Fitting a nanobody to an MmcQ/YjbR family protein

A surface that mixes exposed hydrophobic side chains with charges of both signs poses an awkward problem: a binder has to cover the greasy parts while compensating the polar groups it strips of water. The site considered here, on an MmcQ/YjbR family DNA-binding protein from Actinomadura, is such a patchwork of strands and loops. All the structures and binding effects below came from computation, not measurement.

Target sequence: MSREMVVLSRQQPDLAVLPELVASASGTDLKVGGPYVFDAQDRLLLHVREPVLVTVPGEVQRLLGLPIEEPVWWVELHAATDPAEAERIARHCADAFAAQHDGTVWSESGK

Starting nanobody: QVQLQESGGGLVQAGGSLRLSCAASGNISSDDFMGWYRQAPGKEREFVAAIDDRGMTGYADSVKGRFTISRDNAKNTVYLQMNSLKPEDTAVYYCASGMGEYWGQGTQVTVSS

The two are predicted to dock like this:
């Protein structure tokens, strides 16, 4: 089971920064391999999907209920629900992606 | 509902190779990522490799350079090519979808010294 977050940004996200974002996330040793983040026990915590430019007017409102004007970059982050730390790491990464790219975070919980 | 079926396990001597297959069926989105895990007797299940819908891969450190994951989207099948096998690779190998929401039954890989 996983928890979804979406980063919506005006600037194209650069996934190459993921290792730096993960290193800043907590005091724990995390591993990054491409779009995947693991803990020290090799548990898969986070999968980051390829950024997609959404161009269809109204699509973000339809899908997420957010009044964001297209075009907009869309990045999905899928976090494991166990261990619970995975969601915290995913939220950190999503917030950091948004901050670097003038964006907004949506999550299933709405927080 | 996703159904996963592994095949290709067996007995092989150290230094040898095997190719595992995982056929996926059911309500599969084209966006699913797939992975392989393994479990040796008396140990916890551990991550081996994953591949997402655009072909991006990730590997556990213990298998990097020896194992290769690949995907045939037309057949909804994921493969694990295992080269330079070691006795330490002996385990039941499980195919999984997503973060382990769906699992196959497993296929035994035994590497003799």
């Amino acid at each position: 089971m996983s928890r979804e977050m979406v980063v919506l940004s005006r600037q194209q996200p650069d996934l190459a920064v993921l290792p730096e974002l993960v290193a800043s996330a907590s005091g724990t040793d995390l591993k990054v391999g491409g779009p995947y983040v693991f803990d020290a026990q090799d548990r898969l915590l986070l999968h980051v999907r390829e950024p997609v430019l959404v161009t269809v007017p109204g699509e973000v409102q339809r899908l997420l209920g957010l009044p964001i004007e297209e075009p907009v970059w869309w990045v999905e982050l899928h976090a494991a629900t166990d261990p619970a730390e995975a969601e915290r790491i995913a939220r950190h990464c999503a917030d950091a992606f948004a901050a670097q790219h003038d964006g907004t975070v949506w999550s299933e919980s709405g927080k | 509902q996703v159904q996963l079926q592994e095949s290709g396990g067996g007995l092989v001597q150290a230094g040898g190779s095997l190719r595992l297959s995982c056929a996926a069926s059911g309500n599969i989105s084209s966006d699913d990522f797939m992975g392989w895990y393994r479990q040796a007797p008396g140990k916890e299940r551990e991550f081996v490799a994953a591949i997402d819908d655009r072909g991006m891969t990730g590997y556990a450190d213990s298998v990097k350079g020896r194992f290769t994951i690949s995907r045939d989207n037309a057949k909804n099948t994921v493969y694990l090519q295992m080269n330079s096998l070691k006795p330490e690779d002996t385990a039941v190998y499980y195919c999984a979808s997503g973060m382990g929401e769906y699992w196959g039954q497993g296929t035994q890989v035994t590497v003799s010294s």

Numbering runs sequentially along each chain rather than by an antibody scheme. At each step a script made one or two replacements in the current lead, meaning the best binder so far.

Step 1 made I51V and D52E in CDR2. The starting design had no reliable docked position, so neither old residue had assignable contacts. The pair was flagged as probably binding more loosely than the start, which remained the current lead. The variant could not be placed reliably either, leaving no structural explanation.

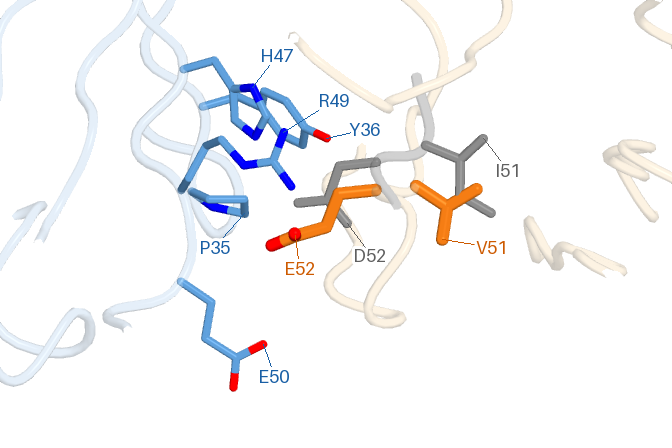
D52E and I51V near target Pro35, Tyr36, His47, Arg49 and Glu50, with old side chains gray, new ones orange and target residues blue. Throughout, dashed lines are the polar contacts of just the one model drawn; the text counts only contacts that most of the models share.

Step 2 combined S30R in CDR1 with M56Y in CDR2, again with no old contacts to go on. The resulting complex was predicted to hold together more tightly, and this variant became the current lead. It had a defined pose, in which binder Tyr56 rested against target Pro35 and made a backbone hydrogen bond with target Tyr36, while binder Arg30 only grazed target Arg49. Aromatic rings stack well on proline, which may have helped, but the two replacements were not separated.

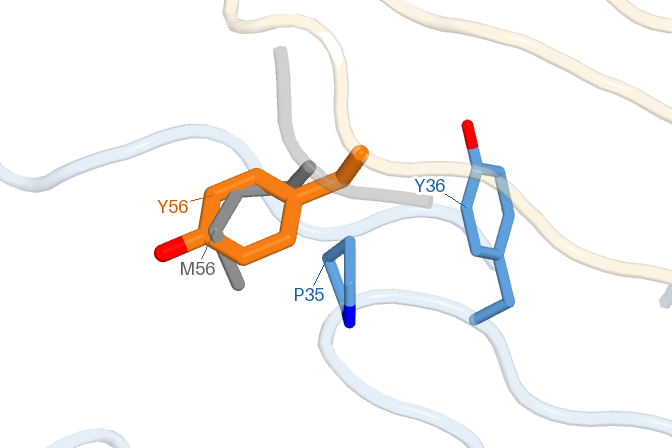
M56Y with target Pro35 and Tyr36.

Step 3 tried D52Y and Y56M. Binder Asp52 had lain against target His47, hydrogen bonding to it and making a backbone hydrogen bond with target Tyr36, and Tyr56 had covered target Pro35. The pair was predicted to be strongly unfavorable for binding and was dropped. No dependable pose remained. A bulky ring may not fit the aspartate's polar niche, though losing Tyr56 could also have contributed.

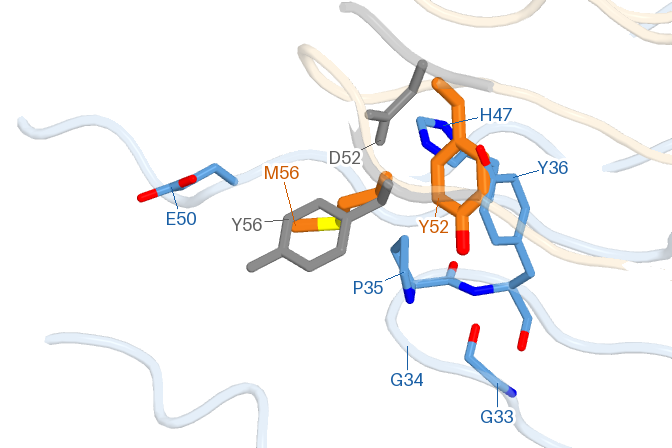
D52Y and Y56M laid onto the earlier design's pose, near target Pro35, Tyr36, His47 and Glu50.

Step 4 introduced D31R and I51L. In CDR1, Asp31 had formed a salt bridge with target Arg49 while sitting near the target's acidic Glu4 and Glu76; Ile51 had just brushed target Tyr36. Predicted association was on par with the current lead, which was kept. Arg31 paired with target Glu76 and met target Arg49 through packing and a backbone hydrogen bond, and Leu51 stayed marginal. Binder Arg54 gained a hydrogen bond to target His47, while binder Glu101 lost its packing against target Met1. The gains and losses may have cancelled.

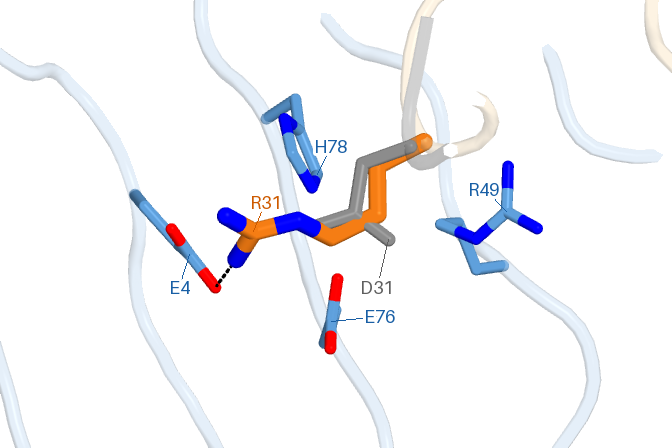
D31R with target Glu4, Arg49, Glu76 and His78.

Step 5 paired Y56F, at the contact with target Pro35, with M99L in CDR3. Met99 had nestled among target Ser2, Leu44, Leu46, His47, Ala79 and Ala80, its backbone hydrogen bonded to that of target Met1. The variant was flagged as probably much looser than the current lead, and it lacked a credible pose. Branched leucine may fit poorly where flexible methionine lay, but the missing tyrosine hydroxyl could share the blame.

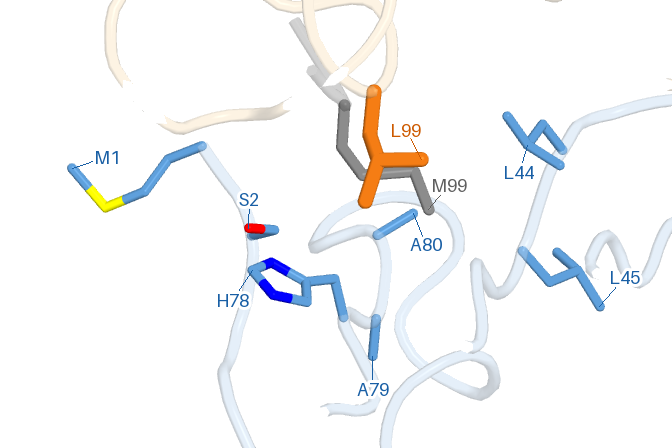
M99L with target Met1, Ser2, Leu44, Leu45, His78, Ala79 and Ala80.

Step 6 made G100N alone in CDR3, where Gly100 had shared a main-chain hydrogen bond with target Met1. The modelled complex bound far less tightly than the current lead and had no settled arrangement. The loop may need glycine's small size or backbone freedom here.

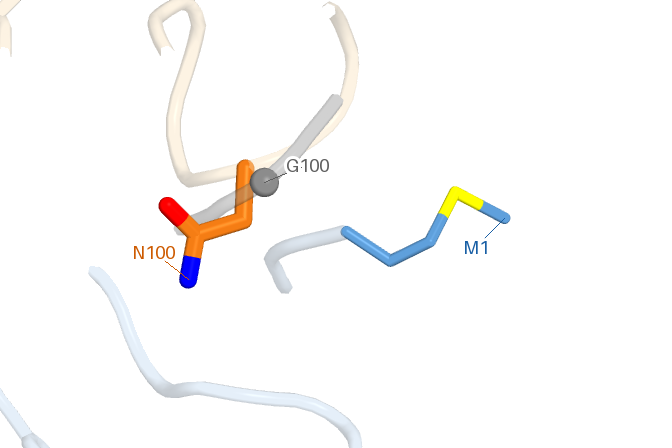
G100N laid onto the earlier design's pose, beside target Met1.

Step 7 combined D52M and R54K. Asp52 had engaged target Tyr36 and His47. Arg54, also in CDR2, had lain along target Arg49 and Glu50, forming a salt bridge with the latter and a hydrogen bond to the backbone of target Val48. The pair was computed to be strongly unfavorable, and no new contacts could be trusted. Lysine keeps the positive charge whereas methionine abandons aspartate's polarity, so I suspect position 52 more, without proof.

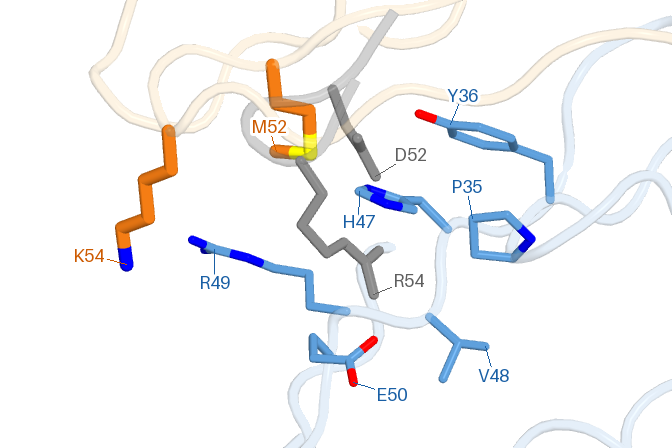
D52M and R54K with target Tyr36, His47, Val48, Arg49 and Glu50.

Step 8 made T57L and G58Y in CDR2. Both old residues had skimmed target Tyr36, and Gly58 also target Phe38. Predicted association was heavily disfavored relative to the current lead, and the binder no longer docked convincingly. Two larger side chains may have crowded this aromatic patch.

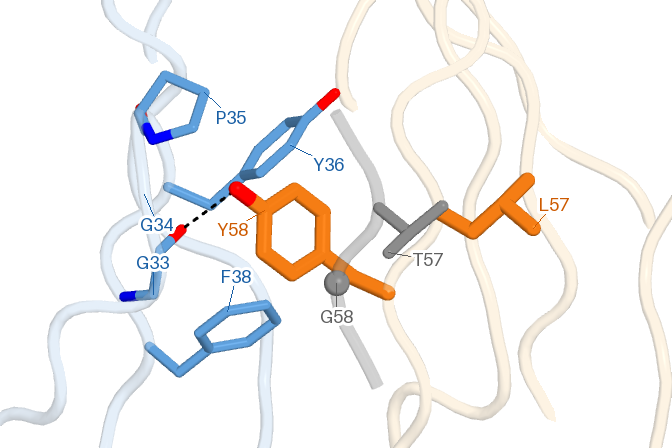
G58Y and T57L with target Gly33, Gly34, Pro35, Tyr36 and Phe38.

Step 9 tested D52L by itself, replacing the hydrogen-bonding partner of target His47 and Tyr36. It was flagged as probably far looser than the current lead, with no reliable pose. Leucine resembles aspartate in shape, but its side chain cannot hydrogen bond, which suggests that polarity mattered here. The earlier variant containing the longer glutamate also fared worse, so reach may count too, although that test had a second replacement and a different parent.

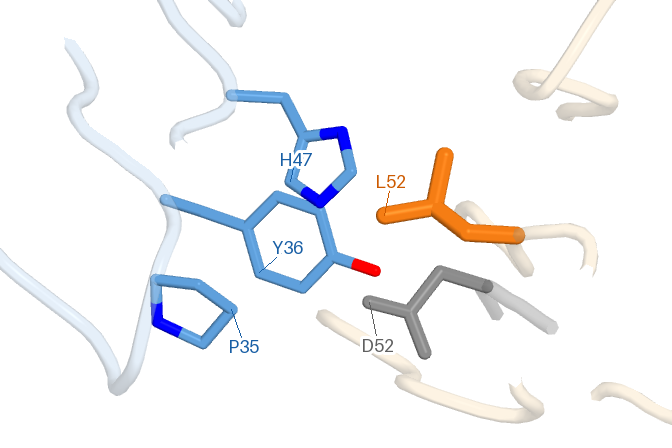
D52L with target Pro35, Tyr36 and His47.

Step 10 joined Y56M to M99E, altering the residues that had covered target Pro35 and the hydrophobic patch around target Leu44 and Leu46. This complex was predicted to bind less tightly than the current lead. Met56 preserved the contacts with target Pro35 and Tyr36. Glu99 made a main-chain hydrogen bond with target Thr81 but lost methionine's packing, and binder Asp32 gained a hydrogen bond to target His78. The new polar contacts apparently did not repay the lost hydrophobic burial.

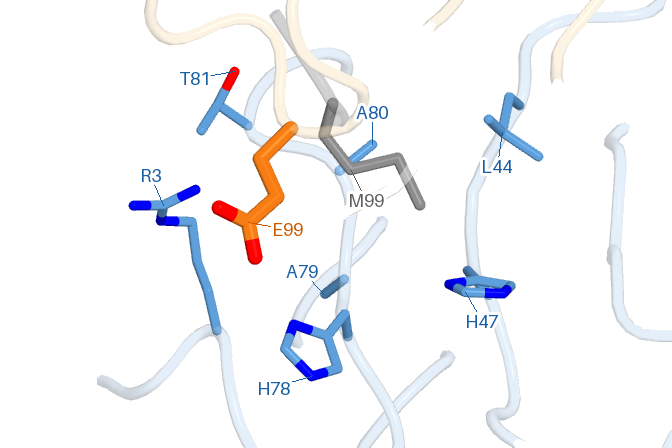
M99E with target Arg3, Leu44, His47, His78, Ala79, Ala80 and Thr81.

Step 11 made M99E alone, taking methionine off that same patch. The replacement was predicted to be strongly unfavorable, and the binder's position became uncertain. A carboxylate is costly to bury against leucines and alanines, which is the likely cause. The contacts do not explain why it did less harm alongside Y56M.

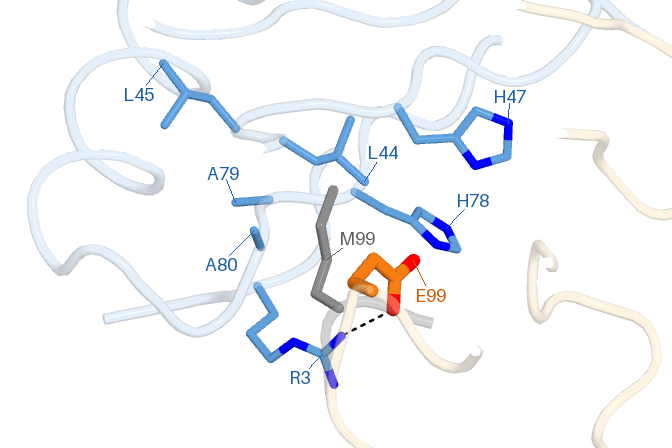
M99E with target Arg3, Leu44, Leu45, His47, His78, Ala79 and Ala80.

Step 12 tried M99W at the same hydrophobic contact. For this binder, computed association was disfavored relative to the current lead. Trp99 kept the main-chain bond to target Met1, hydrogen bonded to target Ser2 and packed broadly, reaching target Leu45 and His78 but no longer His47. Binder Asp31 added a backbone hydrogen bond with target Arg49. These contacts do not account for the decline, though a rigid indole may conform less well than methionine.

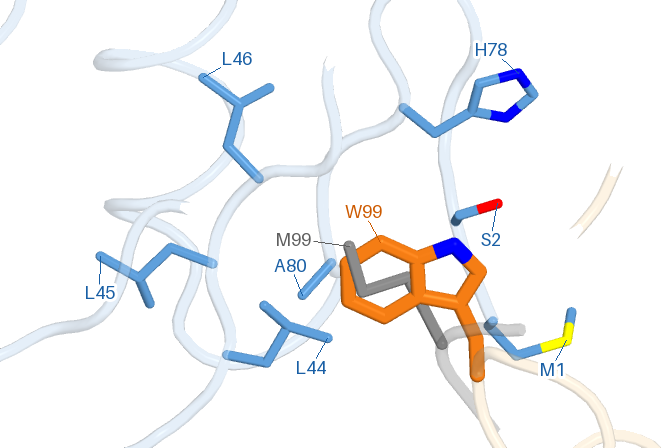
M99W with target Met1, Ser2, Leu44, Leu45, Leu46, His78 and Ala80.

Step 13 made R54Y, replacing the arginine that had bonded to target Val48 and Glu50 and lain against target Arg49. It was flagged as probably much tighter and became the current lead. Tyr54 simply packed against target Glu50. Farther off, binder Met99 gained packing with target His78, and both it and Gly100 made backbone hydrogen bonds with target Thr81, while binder Phe33 lost its packing against target His47. Removing a positive charge beside target Arg49, together with the reseating of CDR3, may have outweighed the lost salt bridge.

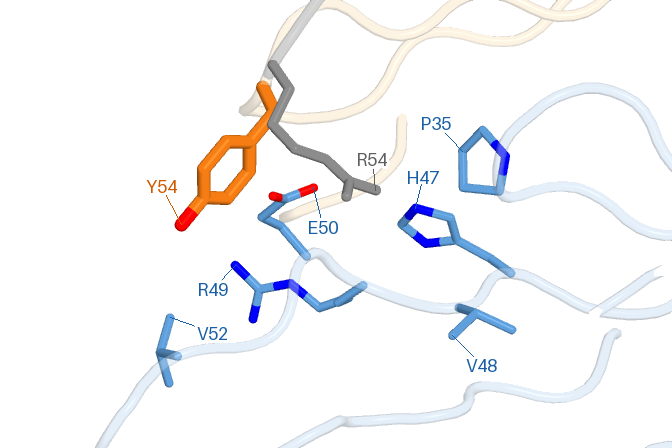
R54Y with target Pro35, His47, Val48, Arg49, Glu50 and Val52.

Step 14 tested G58K, where glycine had made only glancing contact with target Tyr36. The complex was predicted to bind about as tightly as the current lead, so the replacement was not kept. Lys58 lay across target Gly33, Tyr36 and Phe38, but binder framework residues Ala60 and Asp61 lost their respective packing and backbone hydrogen bond with target Asp42, and Asp61 lost its salt bridge to target Lys31. One set of contacts seems to have been traded for another.

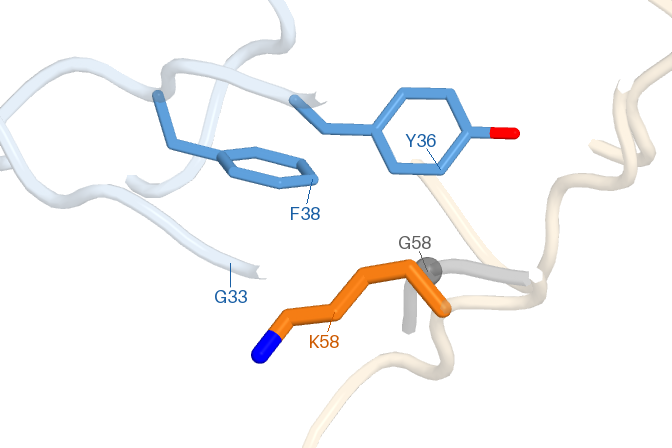
G58K with target Gly33, Tyr36 and Phe38.

Step 15 made D32S in CDR1. Asp32 had packed and formed a salt bridge with target Arg49, but also sat close to target Glu76. The replacement was predicted to be favorable for binding and was carried forward. Ser32 made no persistent target contact, and binder Ala60 lost its packing against target Asp42. The benefit plausibly came from relieving repulsion between the two carboxylates.

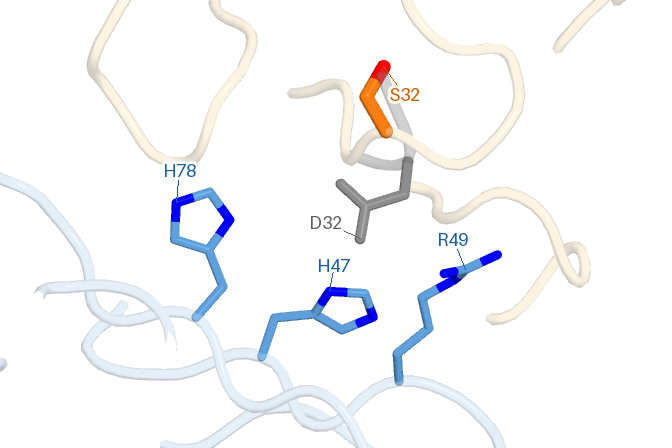
D32S with target His47, Arg49 and His78.

Step 16 combined A50R and Y56W in CDR2. Ala50 had sat against target Tyr36, while Tyr56 by now hydrogen bonded to target Glu50 besides contacting Pro35 and Tyr36. Modelled association was strongly disfavored relative to the current lead, and no trustworthy pose emerged. Either enlargement could have overfilled the space around target Pro35 and Tyr36.

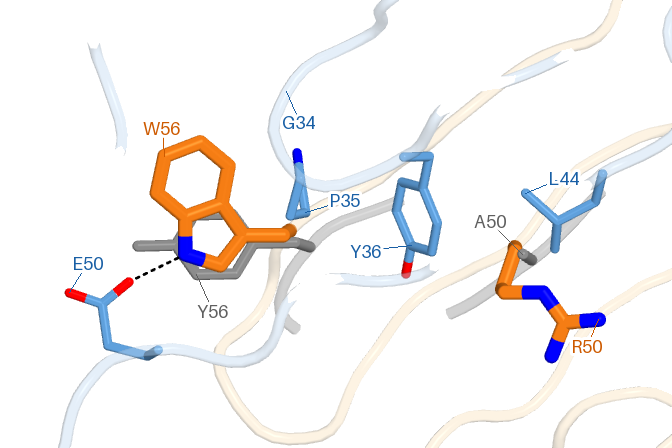
Y56W and A50R with target Gly34, Pro35, Tyr36, Leu44 and Glu50.

Step 17 made Y54R and Y56F, replacing two tyrosines that had both touched target Glu50. The pair was flagged as probably looser than the current lead and was dropped. Arg54 recovered its contacts with target Val48, Arg49 and Glu50 and hydrogen bonded to target His47. Phe56 still met target Pro35 and Tyr36 but lost the hydrogen bond to Glu50. The result agreed with the earlier preference for Tyr54, though the hydroxyl's share at position 56 was not isolated.

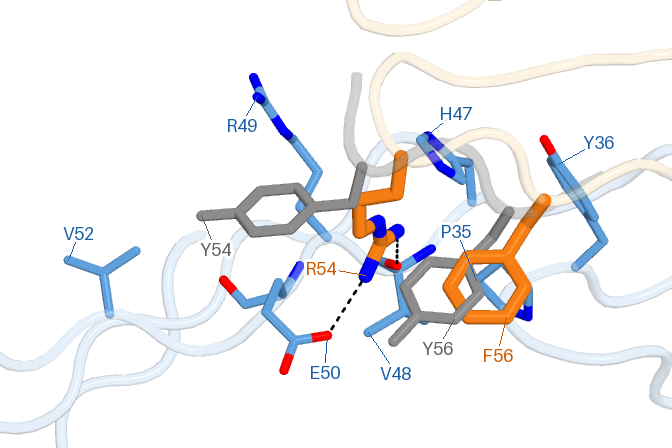
Y54R and Y56F with target Pro35, Tyr36, His47, Val48, Arg49 and Glu50.

The best design overall came from step 15 and carried S30R, D32S, R54Y and M56Y. It was predicted to bind far better than the start, with a confidently modelled interface.

Final nanobody: QVQLQESGGGLVQAGGSLRLSCAASGNISRDSFMGWYRQAPGKEREFVAAIDDYGYTGYADSVKGRFTISRDNAKNTVYLQMNSLKPEDTAVYYCASGMGEYWGQGTQVTVSS

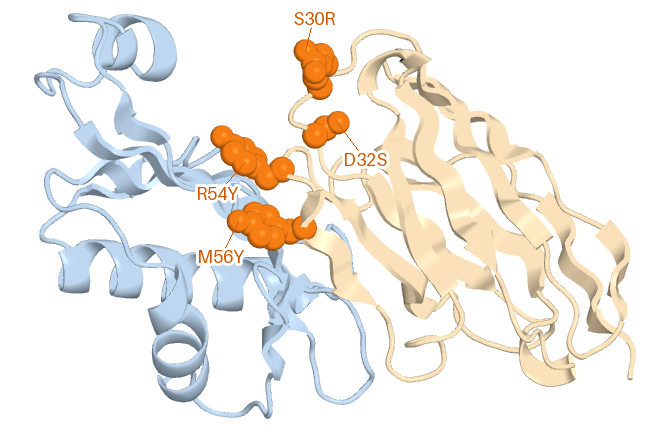
The whole final complex, with the target pale blue, the binder pale orange and the side chains that differ from the start as orange spheres.

The predictions favored a binder anchored by a short carboxylate at position 52, facing target His47, and a flexible hydrophobic methionine at 99, against target Leu44, Leu46, Ala79 and Ala80, followed by glycine at 100. They preferred tyrosine at 54 against target Glu50 and, on evidence from paired replacements only, tyrosine at 56 over target Pro35. At 32, neutral serine did better than an acid near target Glu76.

In the final model, binder Phe33, Phe47 and Ala50 covered the patch formed by target Tyr36, Phe38 and Leu44, while binder Asp53, Asp61 and Glu101 paired with target Arg49, Lys31 and Arg3, respectively. None of these supporting positions was varied alone. The predictions argued against hydrophobic residues at 52, an acid or a bulky ring at 99, and enlarging 50 with 56 or 57 with 58. They also suggested judging each salt bridge by its neighbors, since at both 32 and 54 predicted binding improved on giving up a bridge that lay beside a like charge.